# Exploring a minibinder against a DUF5615 domain-containing protein

The target, a DUF5615 domain-containing protein from a Chloroflexota bacterium: MARFLVDGNMPAGTAPVLRSLGHDASDVRELAMSNSDDDEIFRLCHAETRTIVTRDRDFGELVIGQPSHPGVVLLRVGGLRSAAIIDRLVEALTSLEEPPISYSGRIVVIERTRVRIRTA

The starting minibinder, 63 residues long: RLSLEERARIKPRIFRIARRNIGIFRSVTEEAGEITYEFGPESNFVRELYAIVDAFADEDDDQ

Here is the predicted structure of the unmutated complex.
Amino acid sequence: MARFLVDGNMPAGTAPVLRSLGHDASDVRELAMSNSDDDEIFRLCHAETRTIVTRDRDFGELVIGQPSHPGVVLLRVGGLRSAAIIDRLVEALTSLEEPPISYSGRIVVIERTRVRIRTA
Amino acid sequence: RLSLEERARIKPRIFRIARRNIGIFRSVTEEAGEITYEFGPESNFVRELYAIVDAFADEDDDQ
Repeated sequence: MARFLVDGNMPAGTAPVLRSLGHDASDVRELAMSNSDDDEIFRLCHAETRTIVTRDRDFGELVIGQPSHPGVVLLRVGGLRSAAIIDRLVEALTSLEEPPISYSGRIVVIERTRVRIRTA
Repeated sequence: RLSLEERARIKPRIFRIARRNIGIFRSVTEEAGEITYEFGPESNFVRELYAIVDAFADEDDDQ
């Protein structure tokens, strides 16, 4: 079980799906933060210890020099429909449970056929 | 009839079973502080099974 904050550029069904899998997932749209800038969203992630799930590569840049950030899951899966994006996210997260990884301080880049994990 | 959430619970179980039993995980590499997990090309077997699950839901989802 992990704690996520889902960015507004993810499909609307993402947070409900993550919750159905036992994760503690919130969506910025559920929090009335749809128009919040990335810095504000990042501060919430840090305050609540939530890994951001996003398609915006700028979040990777925000964590540069932030050694205790709660983690970024970045989807780079262009060309997929919303349902396939969610399926790919879930596949990648499932693959990272065996063995479990910590998202803290890491950028997890999900591509169509691979997952790359970067620190700092 | 299967909702979005019910499909989301079934598909990861399919994926785990396939990963453990047919080895769709191609490689894990570690270079320069980066770990890469690489699968086969979209795990075609898994996609076929997902299509079955989705077709079952589509059949029940006939509004």

The site has two parts. The binder's first helix runs across a helical face of the target, from Val17 and Ser20 past Asp87 and Thr94 to the acidic Glu97 and Glu98. Alongside, the binder's second strand pairs with the target's backbone at Thr113, Val115 and Ile117.

All structures and outcomes here are computed, not measured, and each effect comes from comparing predicted interfaces. Every candidate makes two replacements in the running best, initially the starting design.

## Phe15Met/Ile35Val

This candidate is predicted to bind less tightly than the running best. Binder Phe15 packs against target Glu91 and Thr94, while binder Ile35 pairs with target Ile117 through its backbone. Valine should preserve that pairing, but the variant has no reliable placement in which to check.

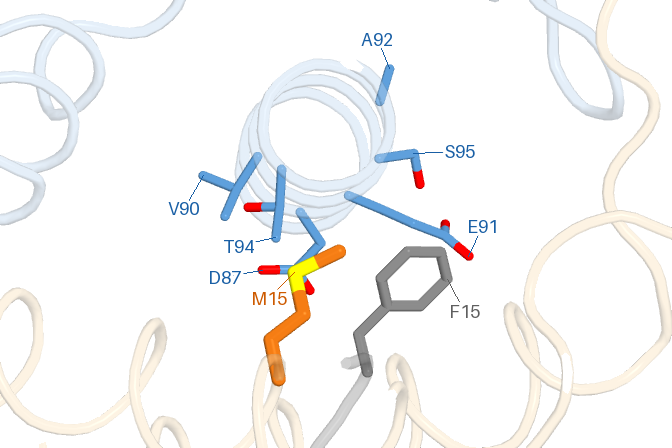
Phe15Met near target Val90, Glu91 and Thr94, with the old side chain gray, the new one orange and target residues blue. Each close-up shows one of several predicted models, with close polar atoms joined by dashes; a bond that most other predictions lack is treated as absent in the text.

## Glu42Pro/Tyr50Phe

The prediction is a worse binder. Binder Tyr50 lies against target Asp87 and hydrogen-bonds to Glu91, which phenylalanine cannot do. Binder position 42 has no steady contact, though proline could disturb its helix. The pose becomes uncertain, leaving the cause open.

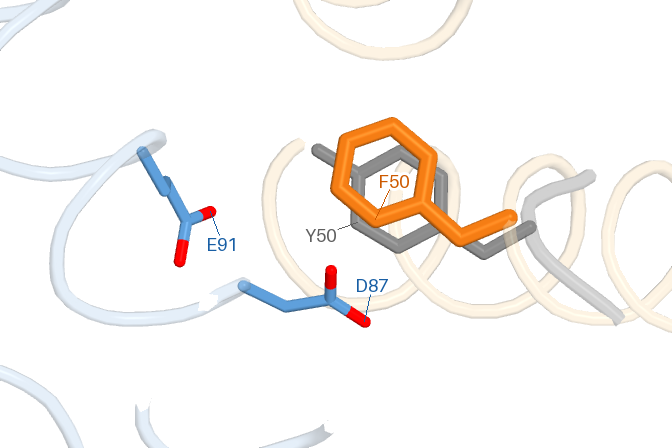
Tyr50Phe beside target Asp87 and Glu91.

## Glu5Phe/Phe39Tyr

The model suggests that affinity ends up lower than before. Binder Glu5 rests on target Pro16 and Ser20, and binder Phe39 on target Ser95, Thr113 and Val115. Both replacements add bulk, but without a dependable pose neither can be blamed.

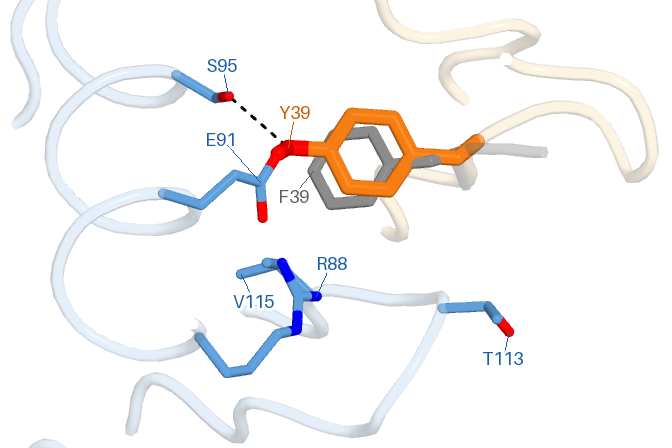
Phe39Tyr among target Glu91, Ser95, Thr113 and Val115.

## Glu34Leu/Tyr50Leu

Built into the running best, this pair is expected to loosen binding. Leucine can keep neither binder Glu34's salt bridge to target Arg116 nor binder Tyr50's hydrogen bond to target Glu91. Those losses may matter, though the new contacts are unresolved.

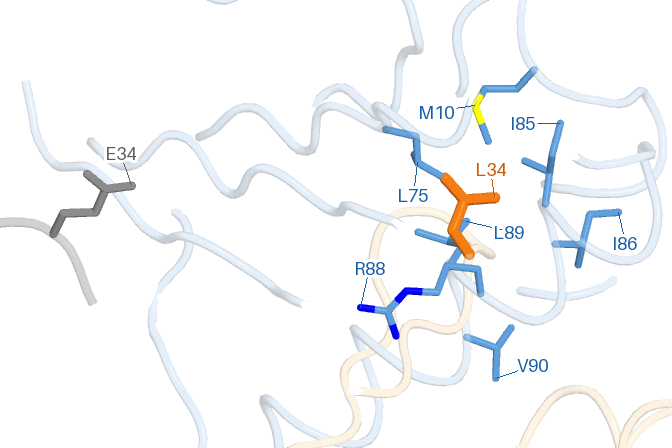
Glu34Leu, with the variant laid onto the earlier pose, shown with target Ile85, Ile86, Arg88 and Leu89.

## Tyr37Phe/Gly40Leu

This variant is predicted to lose affinity, and it docks ambiguously. Binder Tyr37 covers target Leu96 and Ile117, a hydrophobic patch that should also suit phenylalanine. Binder Gly40 only grazes target Thr113, but its loop may need glycine's flexibility.

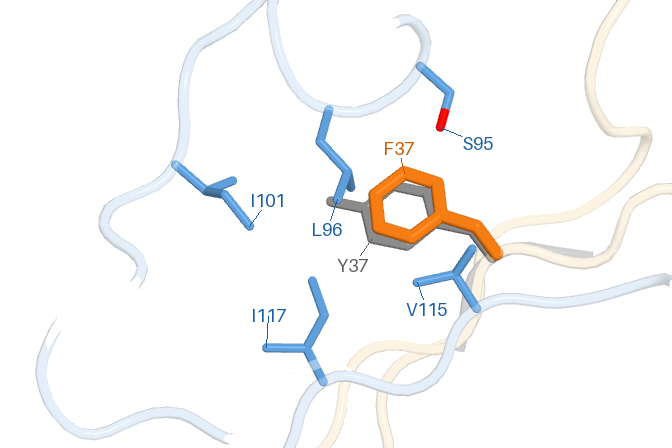
Tyr37Phe near target Leu96, Val115 and Ile117.

## Gly40Thr/Tyr50His

Modelled binding is weaker than in the running best. Branched threonine restricts the binder's loop, and histidine has less reach than tyrosine toward target Glu91. No convincing complex emerges to separate the effects.

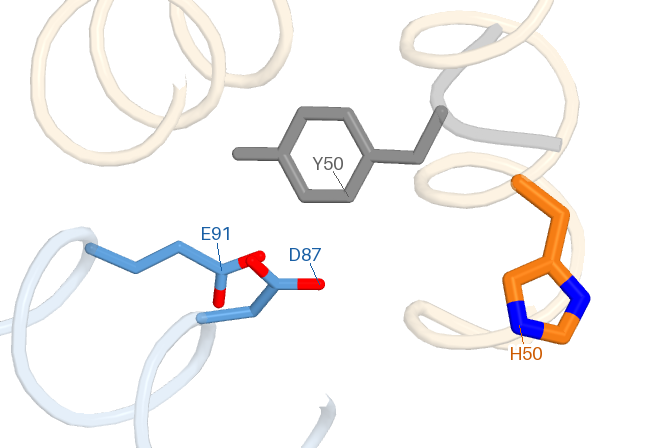
Tyr50His, with the variant laid onto the earlier pose, beside target Asp87 and Glu91.

## Ile35Tyr/Phe39Glu

Here the prediction is essentially no change in binding. Binder Tyr35 adds packing on target Ile117. Binder Glu39 trades the ring's packing for a salt bridge to target Arg88 and a hydrogen bond to Ser95, but sits near the like-charged Glu91. Both positions keep their backbone hydrogen bonds, and gains and losses perhaps cancel. The starting design stays.

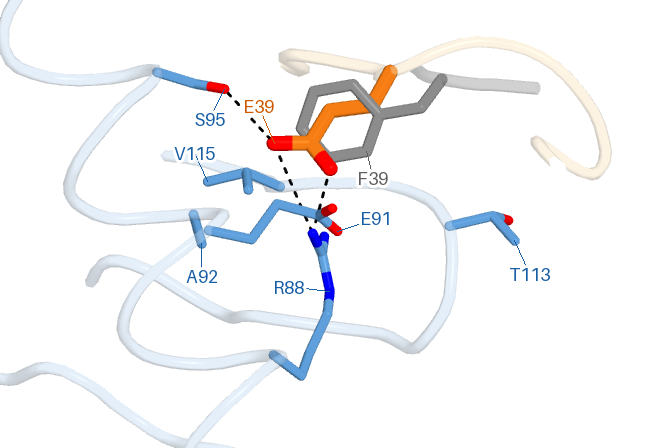
Phe39Glu among target Arg88, Glu91 and Ser95.

## Glu5Asp/Arg9Leu

The model puts affinity below that of the running best. Binder Glu5 and Arg9 both lean on target Ser20. Shorter side chains might not reach it, although the placement is too uncertain to tell.

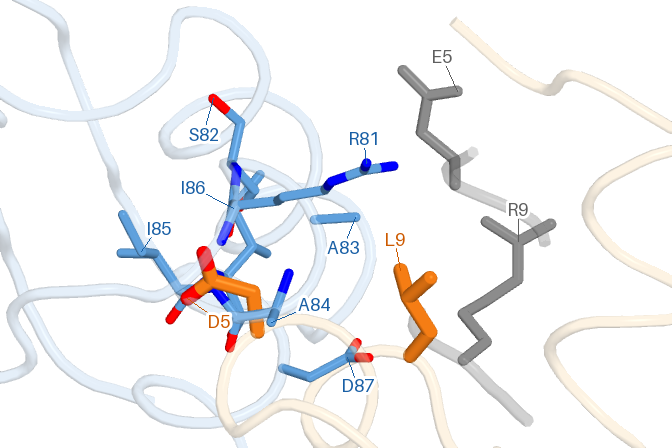
Glu5Asp/Arg9Leu, with the variant laid onto the earlier pose, shown with target residues Arg81 through Asp87.

## Phe15Tyr/Arg20His

These replacements are expected to roughly preserve binding, and are not kept. Binder Tyr15 retains the ring's packing and adds a hydrogen bond to target Ser95. Binder His20 hydrogen-bonds to target Glu98 in place of a salt bridge, while binder Arg16 picks up a bridge to that glutamate, possibly compensating.

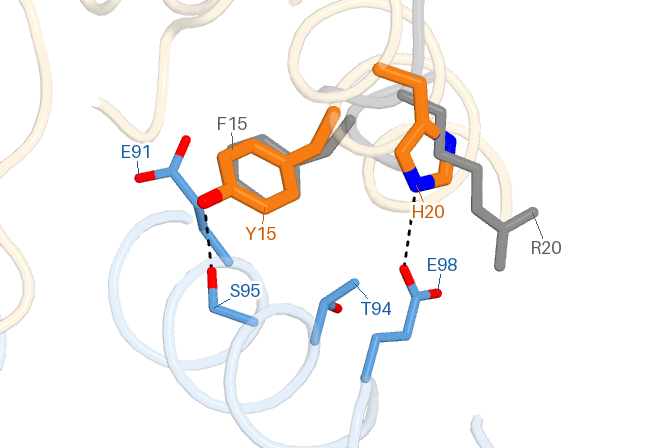
Phe15Tyr/Arg20His with target Glu91, Thr94, Ser95 and Glu98.

## Lys11His/Arg47Lys

A loss of affinity is predicted. Binder Lys11 forms a salt bridge with target Asp87, which a short, mostly neutral histidine would struggle to match. Binder Arg47 has no steady partner at this stage. Lacking a trustworthy pose, the lost bridge is only a suspect.

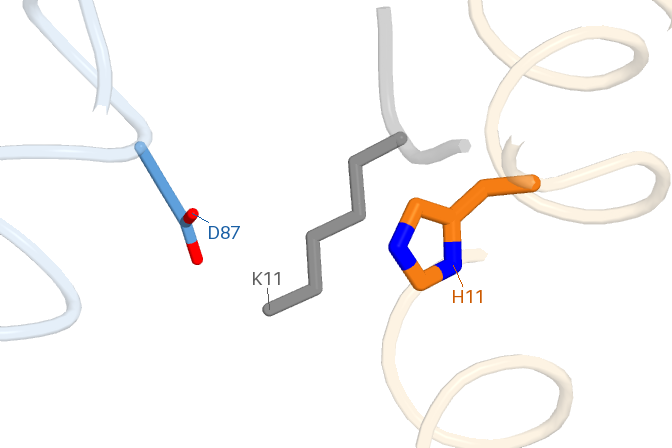
Lys11His, with the variant laid onto the earlier pose, beside target Asp87.

## Lys11Leu/Tyr37His

This candidate is expected to hold the target less tightly. It removes the binder's charge facing target Asp87 and offers target Leu96 and Ile117 a smaller, more polar ring. Either could hurt, and the complex is again poorly defined.

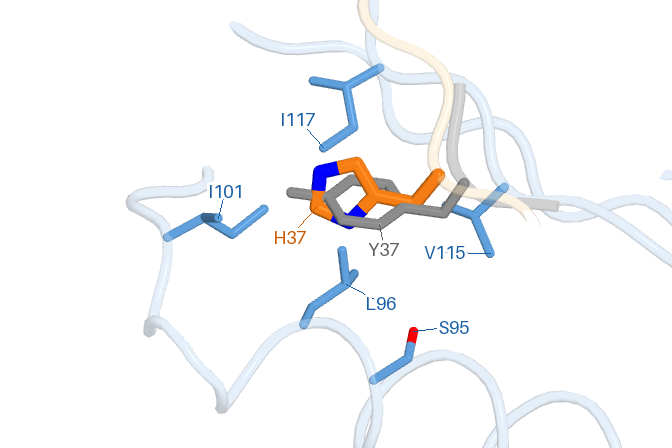
Tyr37His near target Leu96, Val115 and Ile117.

## Pro12Asp/Tyr50Asn

The computed result is a worse binder, with no settled orientation. Binder Pro12 packs on target Val90, a nonpolar neighbor that probably disfavors aspartate. Binder Asn50 also gives up the ring that lay on target Asp87 and Glu91.

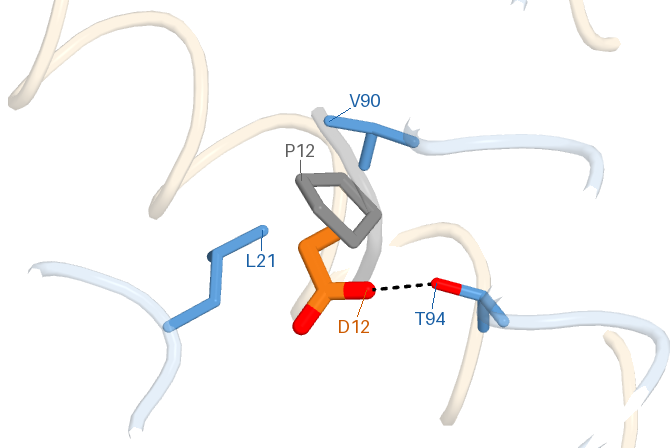
Pro12Asp facing target Leu21, Val90 and Thr94.

## Glu5Met/Phe25Gln

The model leaves affinity about where it was. Binder Met5 packs on target Pro16 and Ser20 as glutamate did, suggesting the charge is dispensable. Binder Gln25 turns a glancing contact with target Ser95 into a hydrogen bond, without evident net benefit. Neither is carried forward.

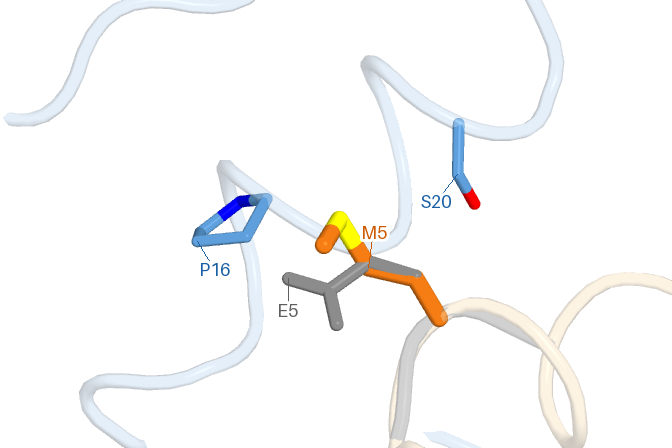
Glu5Met against target Pro16 and Ser20.

## Phe15Leu/Ile35Met

Together these are expected to loosen binding. The binder loses its aromatic ring over target Glu91 and Thr94, and its strand loses a branched residue opposite target Ile117. No firm pose shows which matters, though unbranched Tyr35 was tolerated earlier.

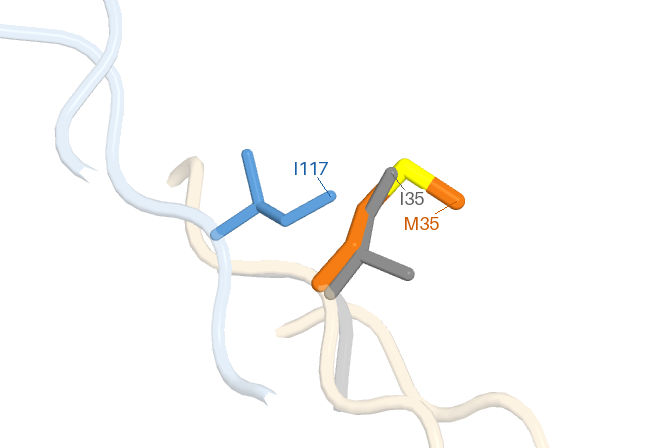
Ile35Met beside target Ile117.

## Pro12Ala/Glu42Leu

This variant is predicted to gain a great deal of affinity and becomes the running best. Binder Ala12 only brushes target Leu21, Val90 and Thr94, and binder Leu42 has no steady contact. Nearby, binder Glu5 and Arg9 gain packing on target Val17 and Leu21, respectively.

Such modest changes hardly explain so large an effect. Removing a mid-helix proline may let the binder's helix seat better, with alanine suiting a nonpolar spot that aspartate would not, but Leu42 could contribute too.

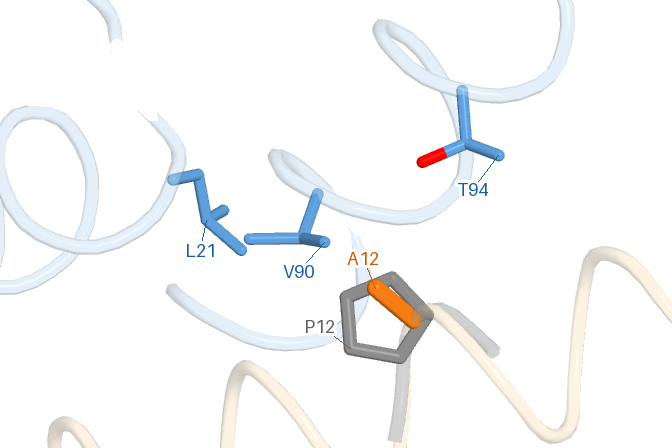
Pro12Ala facing target Leu21, Val90 and Thr94.

## Ala18Thr/Phe39Tyr

This candidate is predicted to bind less tightly than the new running best. Binder Tyr39 keeps its strand contacts, adding packing on target Glu91 and a hydrogen bond to Ser95, so its contacts do not explain the decline. Binder Thr18 has no steady target contact but may suit its helix less well than alanine.

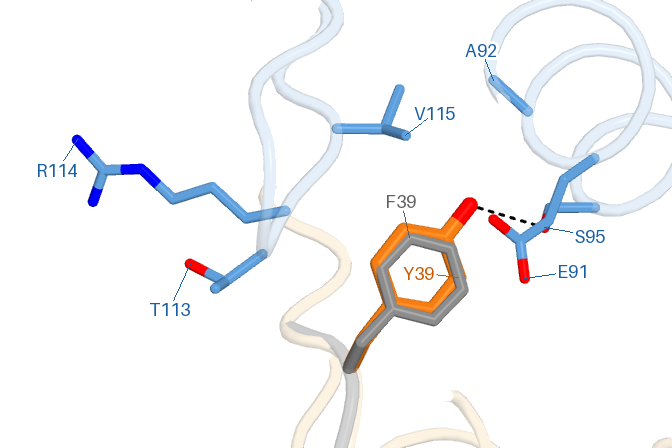
Phe39Tyr among target Glu91, Ser95 and Thr113 through Val115.

## Phe25Ile/Tyr50Phe

The prediction is a weaker binder. Binder Ile25 still packs on target Ser95. Binder Phe50 stays against target Asp87 and Glu91 but loses the hydrogen bond, perhaps leaving a greasy ring awkwardly beside two acids. Binder Arg9 also loses its contact with target Leu21.

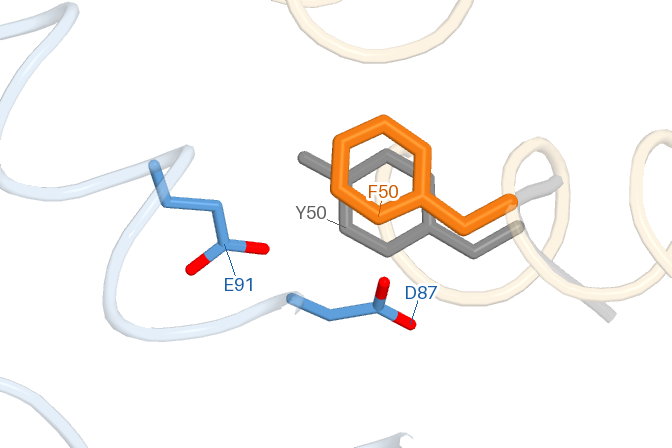
Tyr50Phe against target Asp87 and Glu91.

## Arg16Tyr/Tyr50Ala

The model suggests higher affinity than before, and this becomes the running best. Binder Tyr16 packs on target Glu98, giving up arginine's contact with Thr94 and salt bridge to Glu97. Binder Ala50 no longer has a steady contact, while binder Phe15 gains packing on target Val90 and binder Arg20 on target Glu98.

The Tyr50 hydrogen bond is thus dispensable in this setting. Better packing along the first helix may outweigh it, though neither replacement is tested alone.

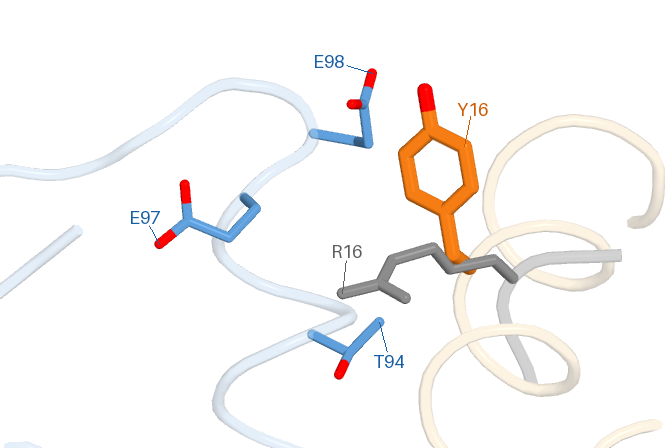
Arg16Tyr near target Thr94, Glu97 and Glu98.

## Gly33Asp/Ala50Phe

These replacements are expected to loosen binding sharply, and the pose becomes unreliable. Binder Gly33 skims target Ile117, Arg118 and Thr119 just before the paired strand, where aspartate might strain the turn. Binder Phe50 restores a nonpolar ring near the target's acids, a feature of two earlier candidates predicted to be weaker.

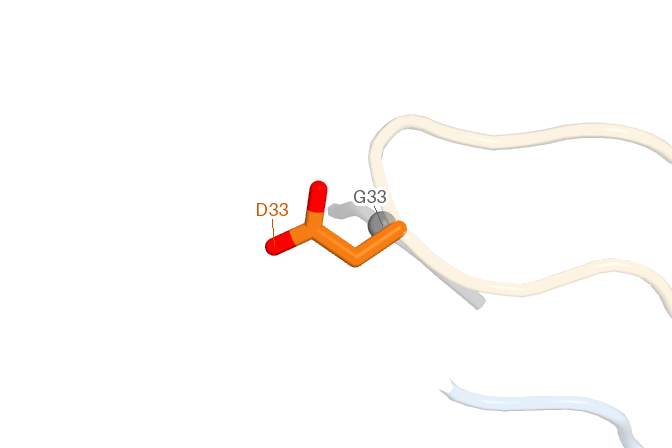
Gly33Asp, with no target residue close enough to be drawn.

## The best design and what the target wants

The best design carries Pro12Ala/Arg16Tyr/Glu42Leu/Tyr50Ala and is predicted to bind far better than the start, with a confidently modelled interface.

Its sequence: RLSLEERARIKARIFYIARRNIGIFRSVTEEAGEITYEFGPLSNFVRELAAIVDAFADEDDDQ

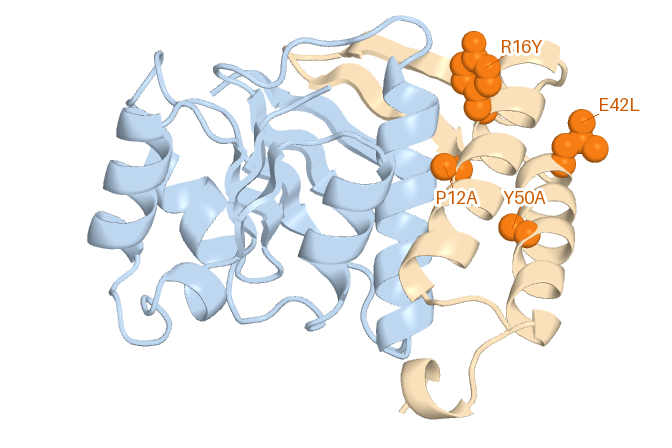
The final complex, with the target pale blue, the binder pale orange and side chains that differ from the start as orange spheres.

The predictions favor a first helix with small, nonpolar alanine at binder position 12 and an aromatic ring at 15 over target Val90, Glu91 and Thr94. They favor positive charges facing the target's acids, with binder Lys11 at Asp87 and binder Arg20 at Glu98, where binder Tyr16 and Arg19 also pack. Long side chains at binder positions 5 and 9 reach target Ser20.

Along the binder's strand, they favor backbone pairing through positions 35, 37 and 39, with Tyr37 covering target Leu96 and Ile117 and Glu34 meeting target Arg116. Positions 35 and 39 accept Tyr and Glu together. In the second helix, Leu42 and Ala50 belong to the favored design without steady contacts of their own, while binder Arg47 forms a salt bridge with target Glu91.

The predictions lean against proline or aspartate at binder position 12, a nonaromatic residue at 15, losing the charge at 11, phenylalanine at 50, and replacing the glycines at 33 and 40. Since every replacement came with a partner, these single-position preferences remain inferences.